The starting design is a nanobody modelled against a thiamine phosphate synthase/TenI domain-containing protein from Paenibacillus.

Target sequence: MKPEFELELHVISPSSSPSDWIPIFSTLWPYTTAVHIRDKISNVKEIEQFINTLILHHIPVSKIGLNRQEDLVYEYEPAILQIGMKELYQIESLKSSMTRRGITKTRIGVSVHSLQEAKQAEHLGADFLLYGHIYPSSSKPGAAPRGVVSLQRVCMEVHIPVIAIGGIKPTDIDELVNAGASGIAVISGVMNAADPLGAVQEYHQALCRYGPIK

Starting nanobody: QVQLVESGGGLVQAGGSLRLACIASGRTDIIDTMAWFRQAPGKEREFVAAIDVQYGFPYYGESVKGRFTISRDNAKNTVYLQMNRLKPEDTAVYFCAAFDDDADNITRPSEVQFWGQGTQVTVSS

A model of the two together, with the target as the first chain:
């Protein structure tokens, strides 16, 4: 069985301080499709400084993903602009603006949590989906399960890459690829590991059984 | 459709400790981040601490870093704020807050989707 898309491996920064995650990204980025800056407390100037520090560590912008910082997309041309459902109706204008500025290589990813959201995001022009959480760590009563069955359903109904996220271990990858996932995104499984480089290599090796990583 | 209920406030001497709790109920599946804000008399609401529900990553405001610890009990939909080495300037009403995953910056009160009623913390010198 061969996947429709080249498989993708994404590593997302934890919410800890940049002094912790930037050095880790500098060692592991060659094994990834992208490393993502996901920071919910820093201002745009601080995020710009994070990008510049990654570049000083020789991480190409073609390996960097940004969360919701569309103005920085025009300055850096990163691999990915990741958005949520509240920005969904802006995709067409974002793509028009990027085209006018000569930016053609930045993909727009949309974070979705249901089949309905996934279909809507595809219809409105998402380049790929981030779908989760597959294995929730949540013990909250009333949290909706995501599971591999719901992932399979999404992958059957959309024709853009679906990247699975949430509690994924390297041993889960065969199950997710068989469900139709085009890749995975990991935070704690890599960034909180005792050996983050070794951890990312395990995910990378598991994905490489299906062909080269995108 | 999310309700947040705080508890654990009270009067304590400077240098002392308190532990606040916030219990979430209702549509808790839409909560991405839970947080604490505080409001001293005559001042704006100030970010104190937050925790990512899925991964448990904490965030701290600069004035409380090293003294306060945020934690969660996922089984109870509860977030705790352990406040140590309390100072008179920590006196405020403490509010539990919840964000969905569309928030741009969790330190902004204007991006809070759900607020609790608040609990008074008073630190005497």
């Amino acid at each position: 069985m061969k996947p429709e898309f080249e498989l993708e491996l994404h590593v997302i920064s934890p919410s800890s301080s940049p002094s912790d995650w930037i050095p880790i990204f500098s060692t592991l980025w060659p094994y990834t499709t992208a490393v993502h800056i996901r920071d919910k407390i820093s201002n745009v100037k601080e995020i710009e400084q994070f990008i510049n520090t990654l570049i000083l560590h020789h991480i190409p912008v073609s390996k960097i993903g940004l969360n919701r910082q569309e103005d920085l997309v025009y300055e850096y041309e990163p691999a990915i602009l990741q958005i949520g459902m509240k920005e969904l109706y802006q995709i067409e204008s974002l793509k028009s603006s990027m085209t006018r500025r000569g930016i053609t290589k930045t993909r727009i990813g949309v974070s979705v949590h249901s089949l309905q959201e996934a279909k809507q995001a595809e219809h409105l022009g998402a380049d790929f989906l981030l779908y989760g959480h597959i294995y929730p760590s949540s013990s909250k009563p009333g949290a909706a399960p995501r599971g591999v069955v719901s992932l399979q359903r999404v992958c059957m109904e959309v024709h853009i890459p679906v990247i699975a996220i949430g509690g994924i271990k390297p041993t889960d990858i065969d199950e997710l690829v068989n469900a139709g996932a085009s890749g995975i995104a990991v935070i704690s499984g890599v960034m909180n590991a005792a050996d983050p480089l070794g951890a990312v290599q395990e995910y990378h090796q598991a994905l490489c059984r299906y062909g080269p990583i995108k | 459709q999310v309700q947040l209920v705080e508890s654990g406030g009270g009067l304590v001497q400077a240098g002392g400790s308190l532990r606040l709790a916030c219990i979430a109920s209702g549509r808790t599946d839409i909560i991405d981040t839970m947080a604490w804000f505080r409001q001293a008399p005559g001042k704006e609401r100030e970010f104190v601490a937050a925790i990512d529900v899925q991964y448990g990553f904490p965030y701290y405001g600069e004035s409380v870093k090293g003294r306060f610890t945020i934690s969660r009990d996922n089984a109870k939909n509860t977030v705790y704020l352990q406040m140590n080495r309390l100072k008179p300037e920590d006196t405020a009403v403490y509010f539990c807050a919840a964000f969905d995953d569309d928030a741009d910056n969790i330190t902004r009160p204007s991006e809070v989707q759900f607020w609790g009623q608040g609990t008074q913390v008073t630190v005497s010198s």

Numbering runs sequentially along each chain. Every structure and outcome here is a computed prediction, unverified by experiment.

The binder's CDR2 lies against target loops around Pro14, His133 and Ile187. Its acidic CDR3 reaches target Lys40, Ile41, Arg68 and Lys86, while CDR1 pairs with target Arg38 and Lys40. This design begins as the current lead, and each candidate is built from the lead of the moment and compared with it. All swaps are in the binder.

The first candidate changes Gln54 to Ser, Phe57 to Tyr and Asn105 to Asp. Gln54 lies against target His133 and hydrogen-bonds to Ser137, Phe57 contacts target Pro14, Ile187 and Asn192, and Asn105 touches target Ile41. Following these swaps, predicted binding is far worse. No reliable pose emerges, so the cause cannot be located.

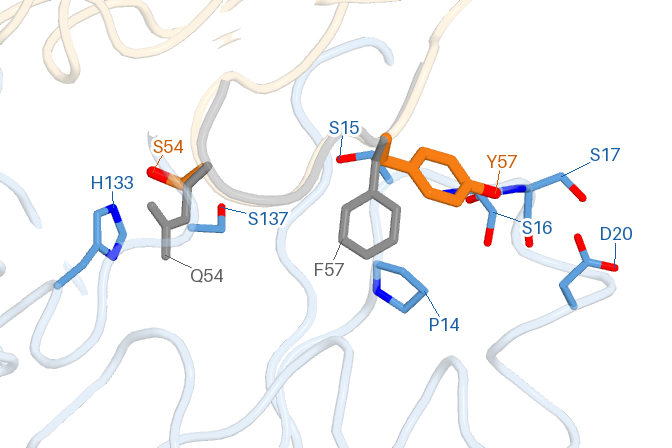
Gln54 to Ser and Phe57 to Tyr, overlaid on the earlier pose near target Pro14, His133 and Ser137, with old side chains gray, new ones orange and target residues blue. Dashes in these pictures mark polar contacts in a single prediction; the text follows the consensus of the predictions, so the two can differ.

Next comes Asp101 to Glu in CDR3. The aspartate hydrogen-bonds to target His113 and, through its backbone, to Arg68. In this variant, the modelled hold is much weaker. The binder has no dependable placement. Since charge is conserved, the extra length may be awkward in this particular setting.

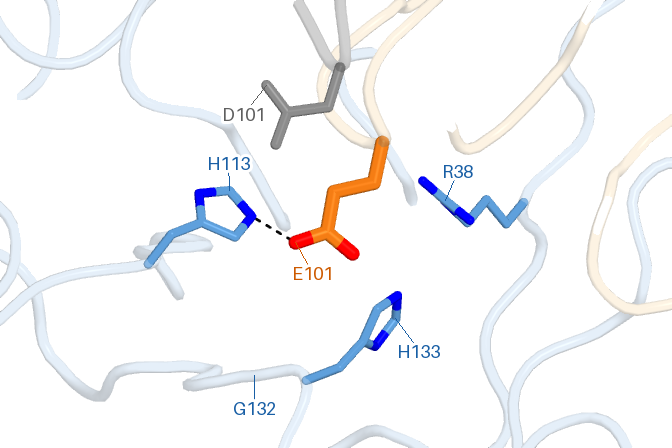
Asp101 to Glu near target Arg38, His113 and His133.

Another candidate combines Tyr55 to Phe, Asp102 to Glu and Thr107 to Tyr. Tyr55 rests on target His133 and Ile187, Asp102 forms a salt bridge with target Arg68 and contacts Met85 and Lys86, and Thr107 touches target Ile41. Predicted affinity falls far below the current lead's. With the pose uncertain, no single swap can be blamed.

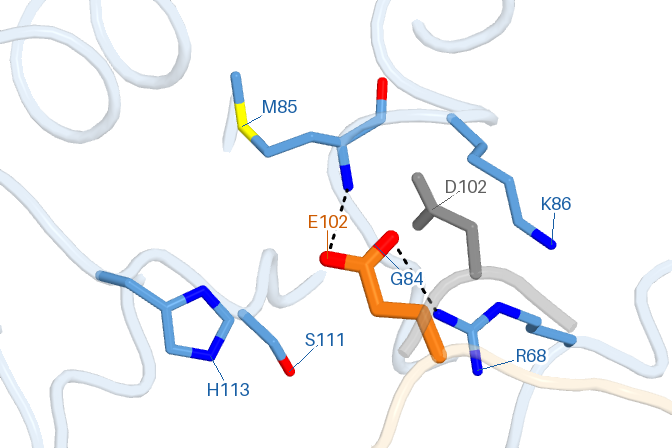
Asp102 to Glu near target Arg68, Met85 and Lys86.

Now take Gln54 to Gly, Pro58 to Thr and Gln113 to Asn. Only Gln54 has steady contacts, with target His133 and Ser137. The resulting complex is likely looser. Gly54 merely grazes His133, and the other two positions stay out of contact. Binder Thr33 and Asp52 gain bonds to target Lys40, apparently too little compensation.

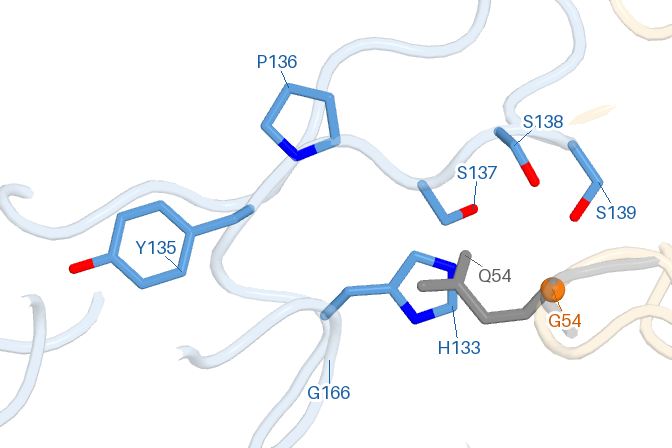
Gln54 to Gly near target His133, Pro136 and Ser137.

Asp29 to Asn, Phe57 to Gln and Asp104 to Glu come together. Asp29 has no steady partner, Phe57 covers target Pro14 and Ile187, and Asp104 pairs with target Lys86 close to the like-charged Glu87. Once these are introduced, the computed interaction weakens sharply. The pose is unresolved, though losing an aromatic ring from a partly nonpolar patch is a plausible cost.

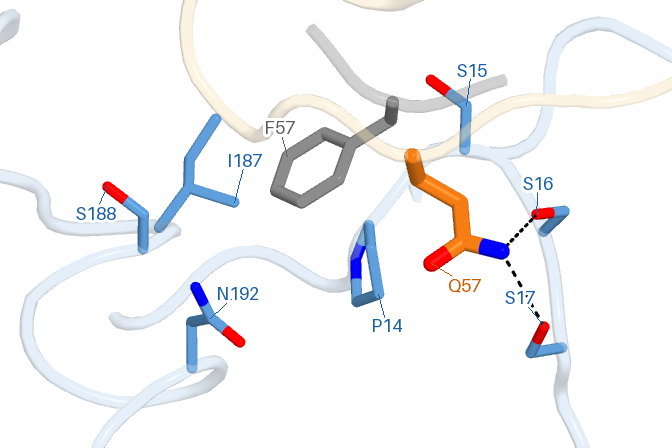
Phe57 to Gln near target Pro14, Ile187 and Asn192.

Within CDR2, consider Gln54 to Val, Phe57 to Ser and Pro58 to Asn. Gln54 engages target His133 and Ser137, Phe57 meets target Pro14, Ile187 and Asn192, and Pro58 has no lasting contact. After these swaps, the target is expected to be bound far less well. No convincing pose forms, perhaps because two contacting side chains shrink at once.

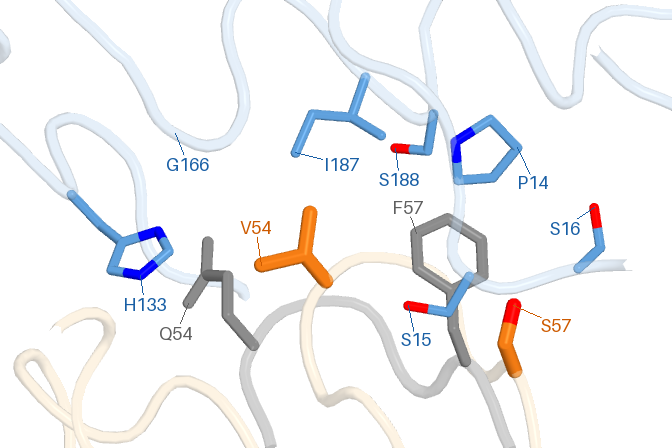
Gln54 to Val and Phe57 to Ser near target Pro14, His133 and Ile187.

The next candidate has Gln54 to Gly, Asn105 to Ser and Thr107 to Ser. Gln54 sits at target His133 and Ser137, and the other two flank target Ile41. Its predicted hold is much weaker. The model cannot place it reliably, but smaller side chains would offer both patches less surface.

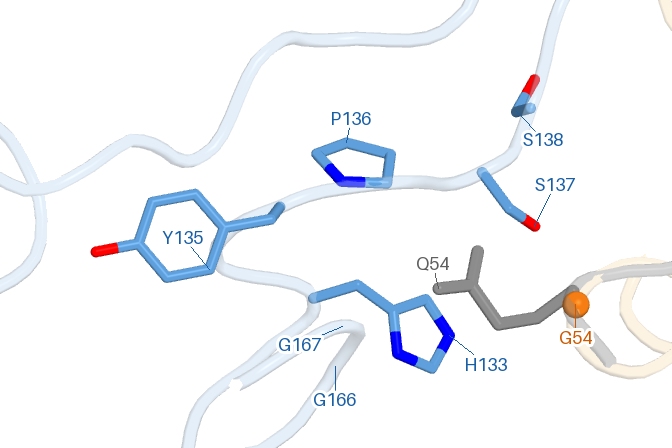
Gln54 to Gly, overlaid on the earlier pose near target His133 and Ser137.

Gln54 to Gly is then tried alone, at the same contact with target His133 and Ser137. Predicted affinity is diminished, and the pose is uncertain. This isolates the swap: glutamine probably contributes packing and a side-chain hydrogen bond that glycine cannot supply.

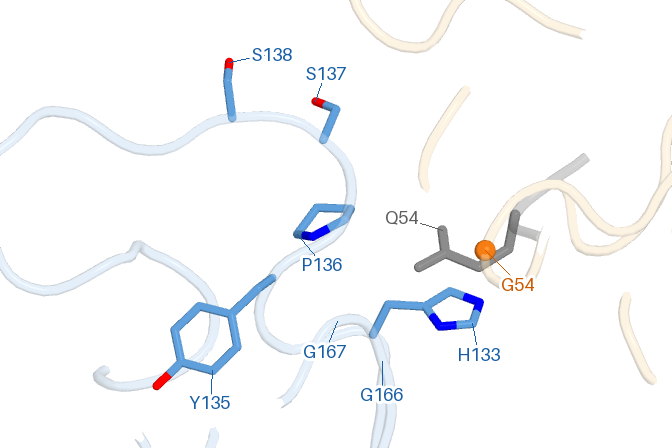
Gln54 to Gly alone, near target His133, Tyr135 and Ser137.

Next door is Tyr55 to Glu, replacing the ring that lies on target His133 and Ile187. This complex is likely far tighter than the current lead's. Glu55 keeps the Ile187 contact and hydrogen-bonds to both the backbone and the side chain of target Ser188. Binder Gln54, Phe57 and Asn74 also gain contacts. A carboxylate accepts hydrogen bonds well, and glutamate seems to have the reach for this site. The candidate becomes the current lead.

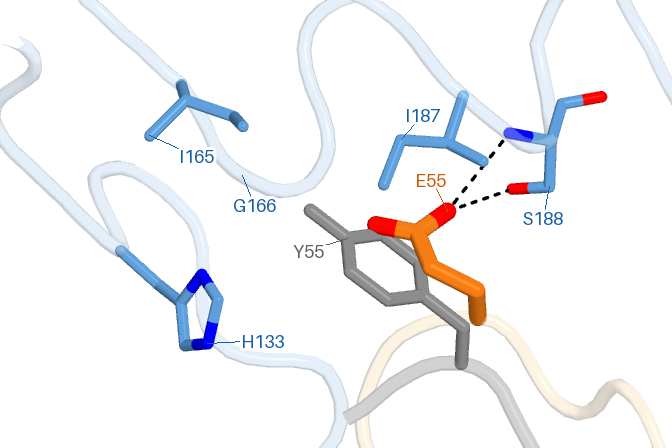
Tyr55 to Glu near target His133, Ile187 and Ser188.

On that background come Gln54 to Asp, Asp101 to Glu and Asp104 to Arg. Gln54 now contacts target His133 and Tyr135 through Ser137, Asp101 bonds to target Arg68 and His113, and Asp104 pairs with target Arg68 and Lys86. With these swaps in place, the modelled interaction weakens. Glu101 keeps those bonds and adds one to target Lys40, and Arg104 pairs with target Glu70 and Glu87. However, Asp54 retains only His133, and binder Val53 and Asn74 lose their bonds to target Ser137. Releasing that loop may outweigh the gains.

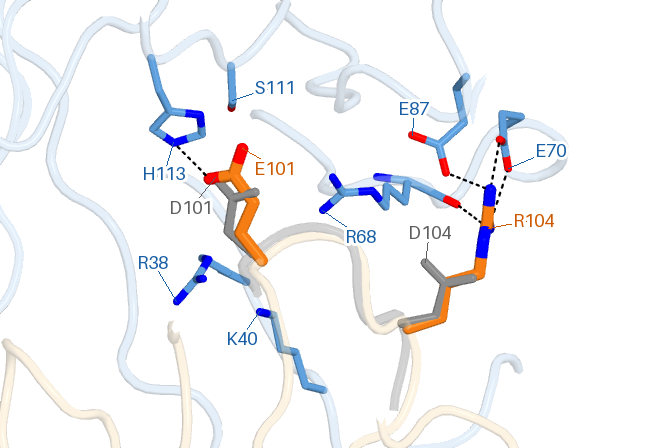
Asp104 to Arg and Asp101 to Glu near target Lys40, Arg68, Glu70, Glu87 and His113.

Another combination is Asp32 to Glu, Tyr59 to His and Asp104 to Arg. Asp32 pairs with target Arg38 and Lys40, Tyr59 touches target Ser15, Ser16 and Ile41, and Asp104 pairs with target Arg68 and Lys86 beside Glu87. Following these swaps, predicted binding is better. Glu32 hydrogen-bonds to His133, His59 keeps Ile41, and Arg104 forms salt bridges with Glu70 and Glu87, although it lies near the positive Arg68. Turning repulsion from Glu87 into attraction may help, but no swap is isolated. All three are carried forward.

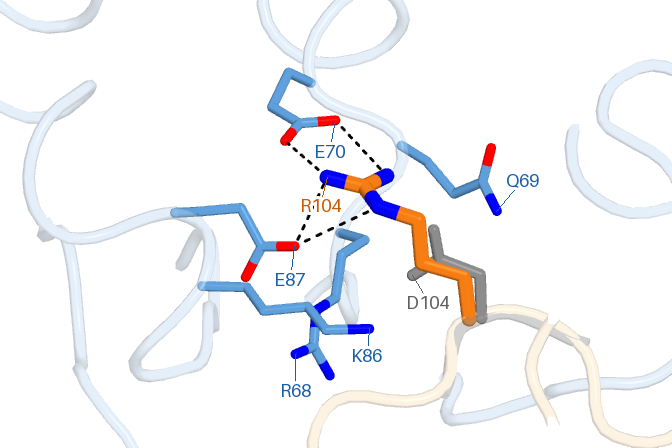
Asp104 to Arg near target Arg68, Glu70, Lys86 and Glu87.

Now come Pro58 to Thr, Asp101 to Glu and Arg104 to Met. Pro58 has a backbone bond to target Ser16, Asp101 engages target Lys40, Arg68 and His113, and Arg104 sits among target Arg68, Glu70 and Glu87. In this variant, the computed hold is stronger. Thr58 keeps the Ser16 bond. Glu101 hydrogen-bonds to His113, and its backbone bonds to target Arg38, Lys40 and Arg68. Met104 lies against target Arg68 and Gln69, where a neutral chain may suit the mixed charges. Asp101 to Glu fared badly alone earlier, so its effect seems to depend on its surroundings. This is the new current lead.

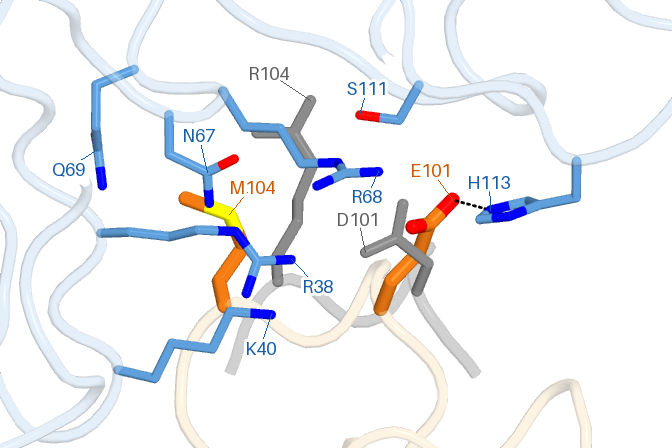
Asp101 to Glu and Arg104 to Met near target Arg38, Arg68, Gln69 and His113.

Three hydrophobic swaps follow: Phe57 to Leu, Met104 to Leu and Ile106 to Phe. Phe57 contacts target Pro14, Ser188, Met191 and Asn192, Met104 meets target Arg68 and Gln69, and Ile106 rests on target Lys40 and Ile41. Expected affinity drops steeply. No trustworthy pose shows why, but shape evidently may matter as well as hydrophobicity.

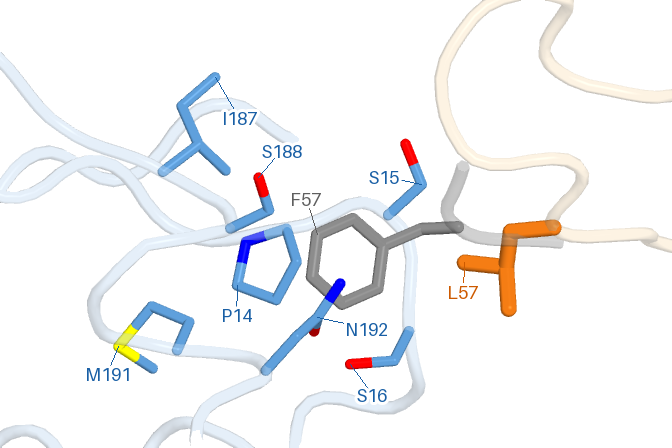
Phe57 to Leu near target Pro14, Ser188, Met191 and Asn192.

Ile106 to Thr is tested alone. Besides lying against target Lys40 and Ile41, the isoleucine shares a backbone hydrogen bond with Lys40. The complex is likely looser. Thr106 preserves the bond but loses both packing contacts, suggesting that the larger nonpolar side chain contributes in its own right.

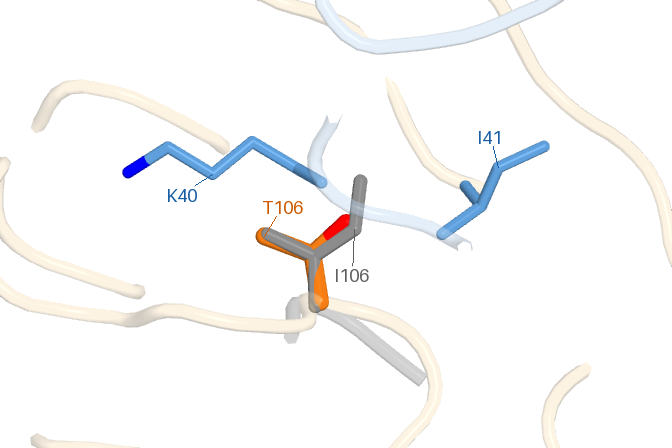
Ile106 to Thr near target Lys40 and Ile41.

Consider Gln54 to Asn, Glu55 to Leu and Glu101 to Tyr. Gln54 holds target His133 and the Ser137 loop, Glu55 meets target Ile187 and Ser188, and Glu101 bonds to target Arg38, Lys40, Arg68 and His113. Once these enter, the predicted interaction weakens greatly. Asn54 only brushes its partners, Leu55 keeps just Ile187, and Tyr101 retains only a backbone bond to Lys40. Losing hydrogen bonds at three sites probably explains the decline.

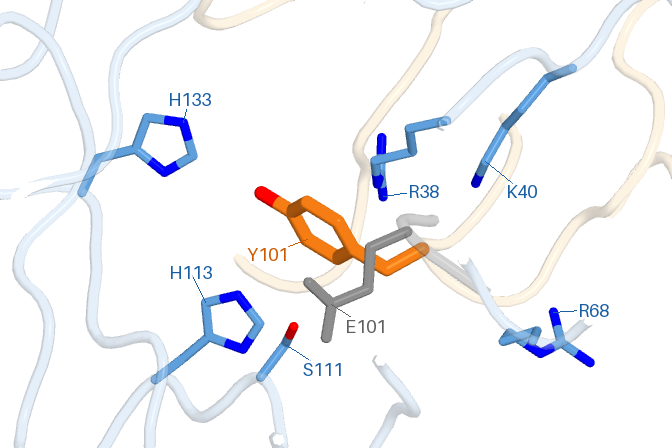
Glu101 to Tyr near target Arg38, Lys40, Arg68 and His113.

Another candidate brings Glu55 to Asp, Glu101 to Asp and Asn105 to Gly. Glu55 bonds to target Ser188, Glu101 links target Arg38, Lys40, Arg68 and His113, and Asn105 touches target Ile41. After these swaps, binding is predicted to be far worse. The binder shifts: Asp55 bonds to the backbone of target Ser15, Asp101 keeps Arg38 and His113, and Gly105 scarcely reaches Lys40. Binder Val53 and Gln54 lose contacts too. Aspartate may be too short to reach Ser188, though the other swaps could share the blame.

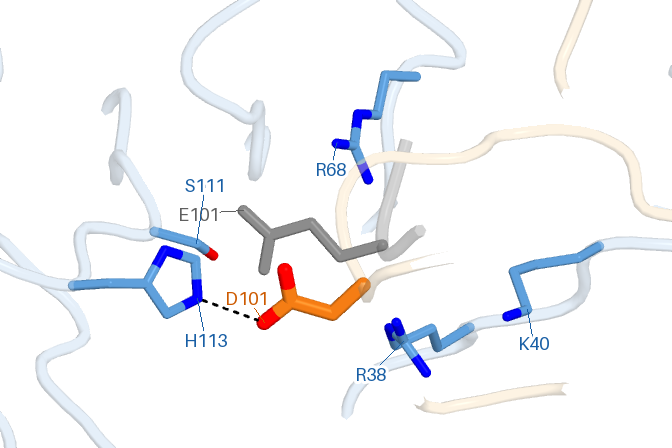
Glu101 to Asp near target Arg38, Lys40, Arg68 and His113.

The best design overall carries Asp32 to Glu, Tyr55 to Glu, Pro58 to Thr, Tyr59 to His, Asp101 to Glu and Asp104 to Met. It is predicted to bind far better than the start, with a confidently modelled interface.

Final nanobody: QVQLVESGGGLVQAGGSLRLACIASGRTDIIETMAWFRQAPGKEREFVAAIDVQEGFTHYGESVKGRFTISRDNAKNTVYLQMNRLKPEDTAVYFCAAFDEDAMNITRPSEVQFWGQGTQVTVSS

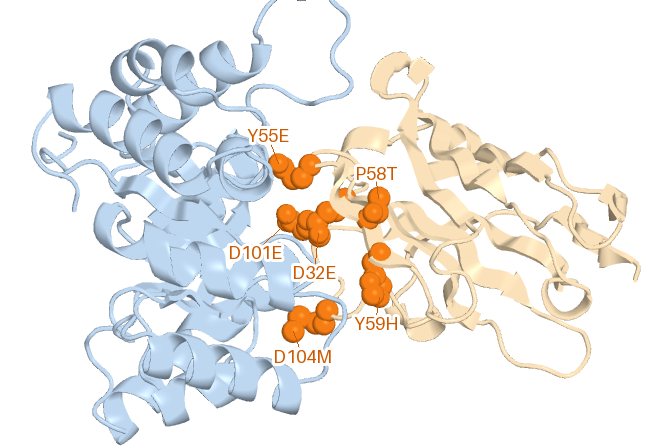
The whole final complex, with the target pale blue, the binder pale orange and side chains that differ from the start as orange spheres.

For this target, the predictions most clearly favor glutamate at binder position 55, hydrogen-bonding to target Ser188. Beside it they favor Gln54 against target His133 and the Ser137 loop, and Phe57 across target Pro14 and Met191, although Phe57 is only ever replaced alongside other swaps. Binder Glu32, Asp100 and Asp102 supply negative charge for target Arg38, Lys40, Arg68 and Lys86. Binder Glu101 and neutral Met104 suit the region around target His113 and Arg68 in this combination. The nonpolar Ile106 covers target Lys40 and Ile41, with binder Asn105 and Thr107 alongside. The predictions argue against shortening positions 54 and 55, giving up the phenylalanine at 57, or making 106 small and polar, and they caution that even a swap that conserves charge can unsettle the pose.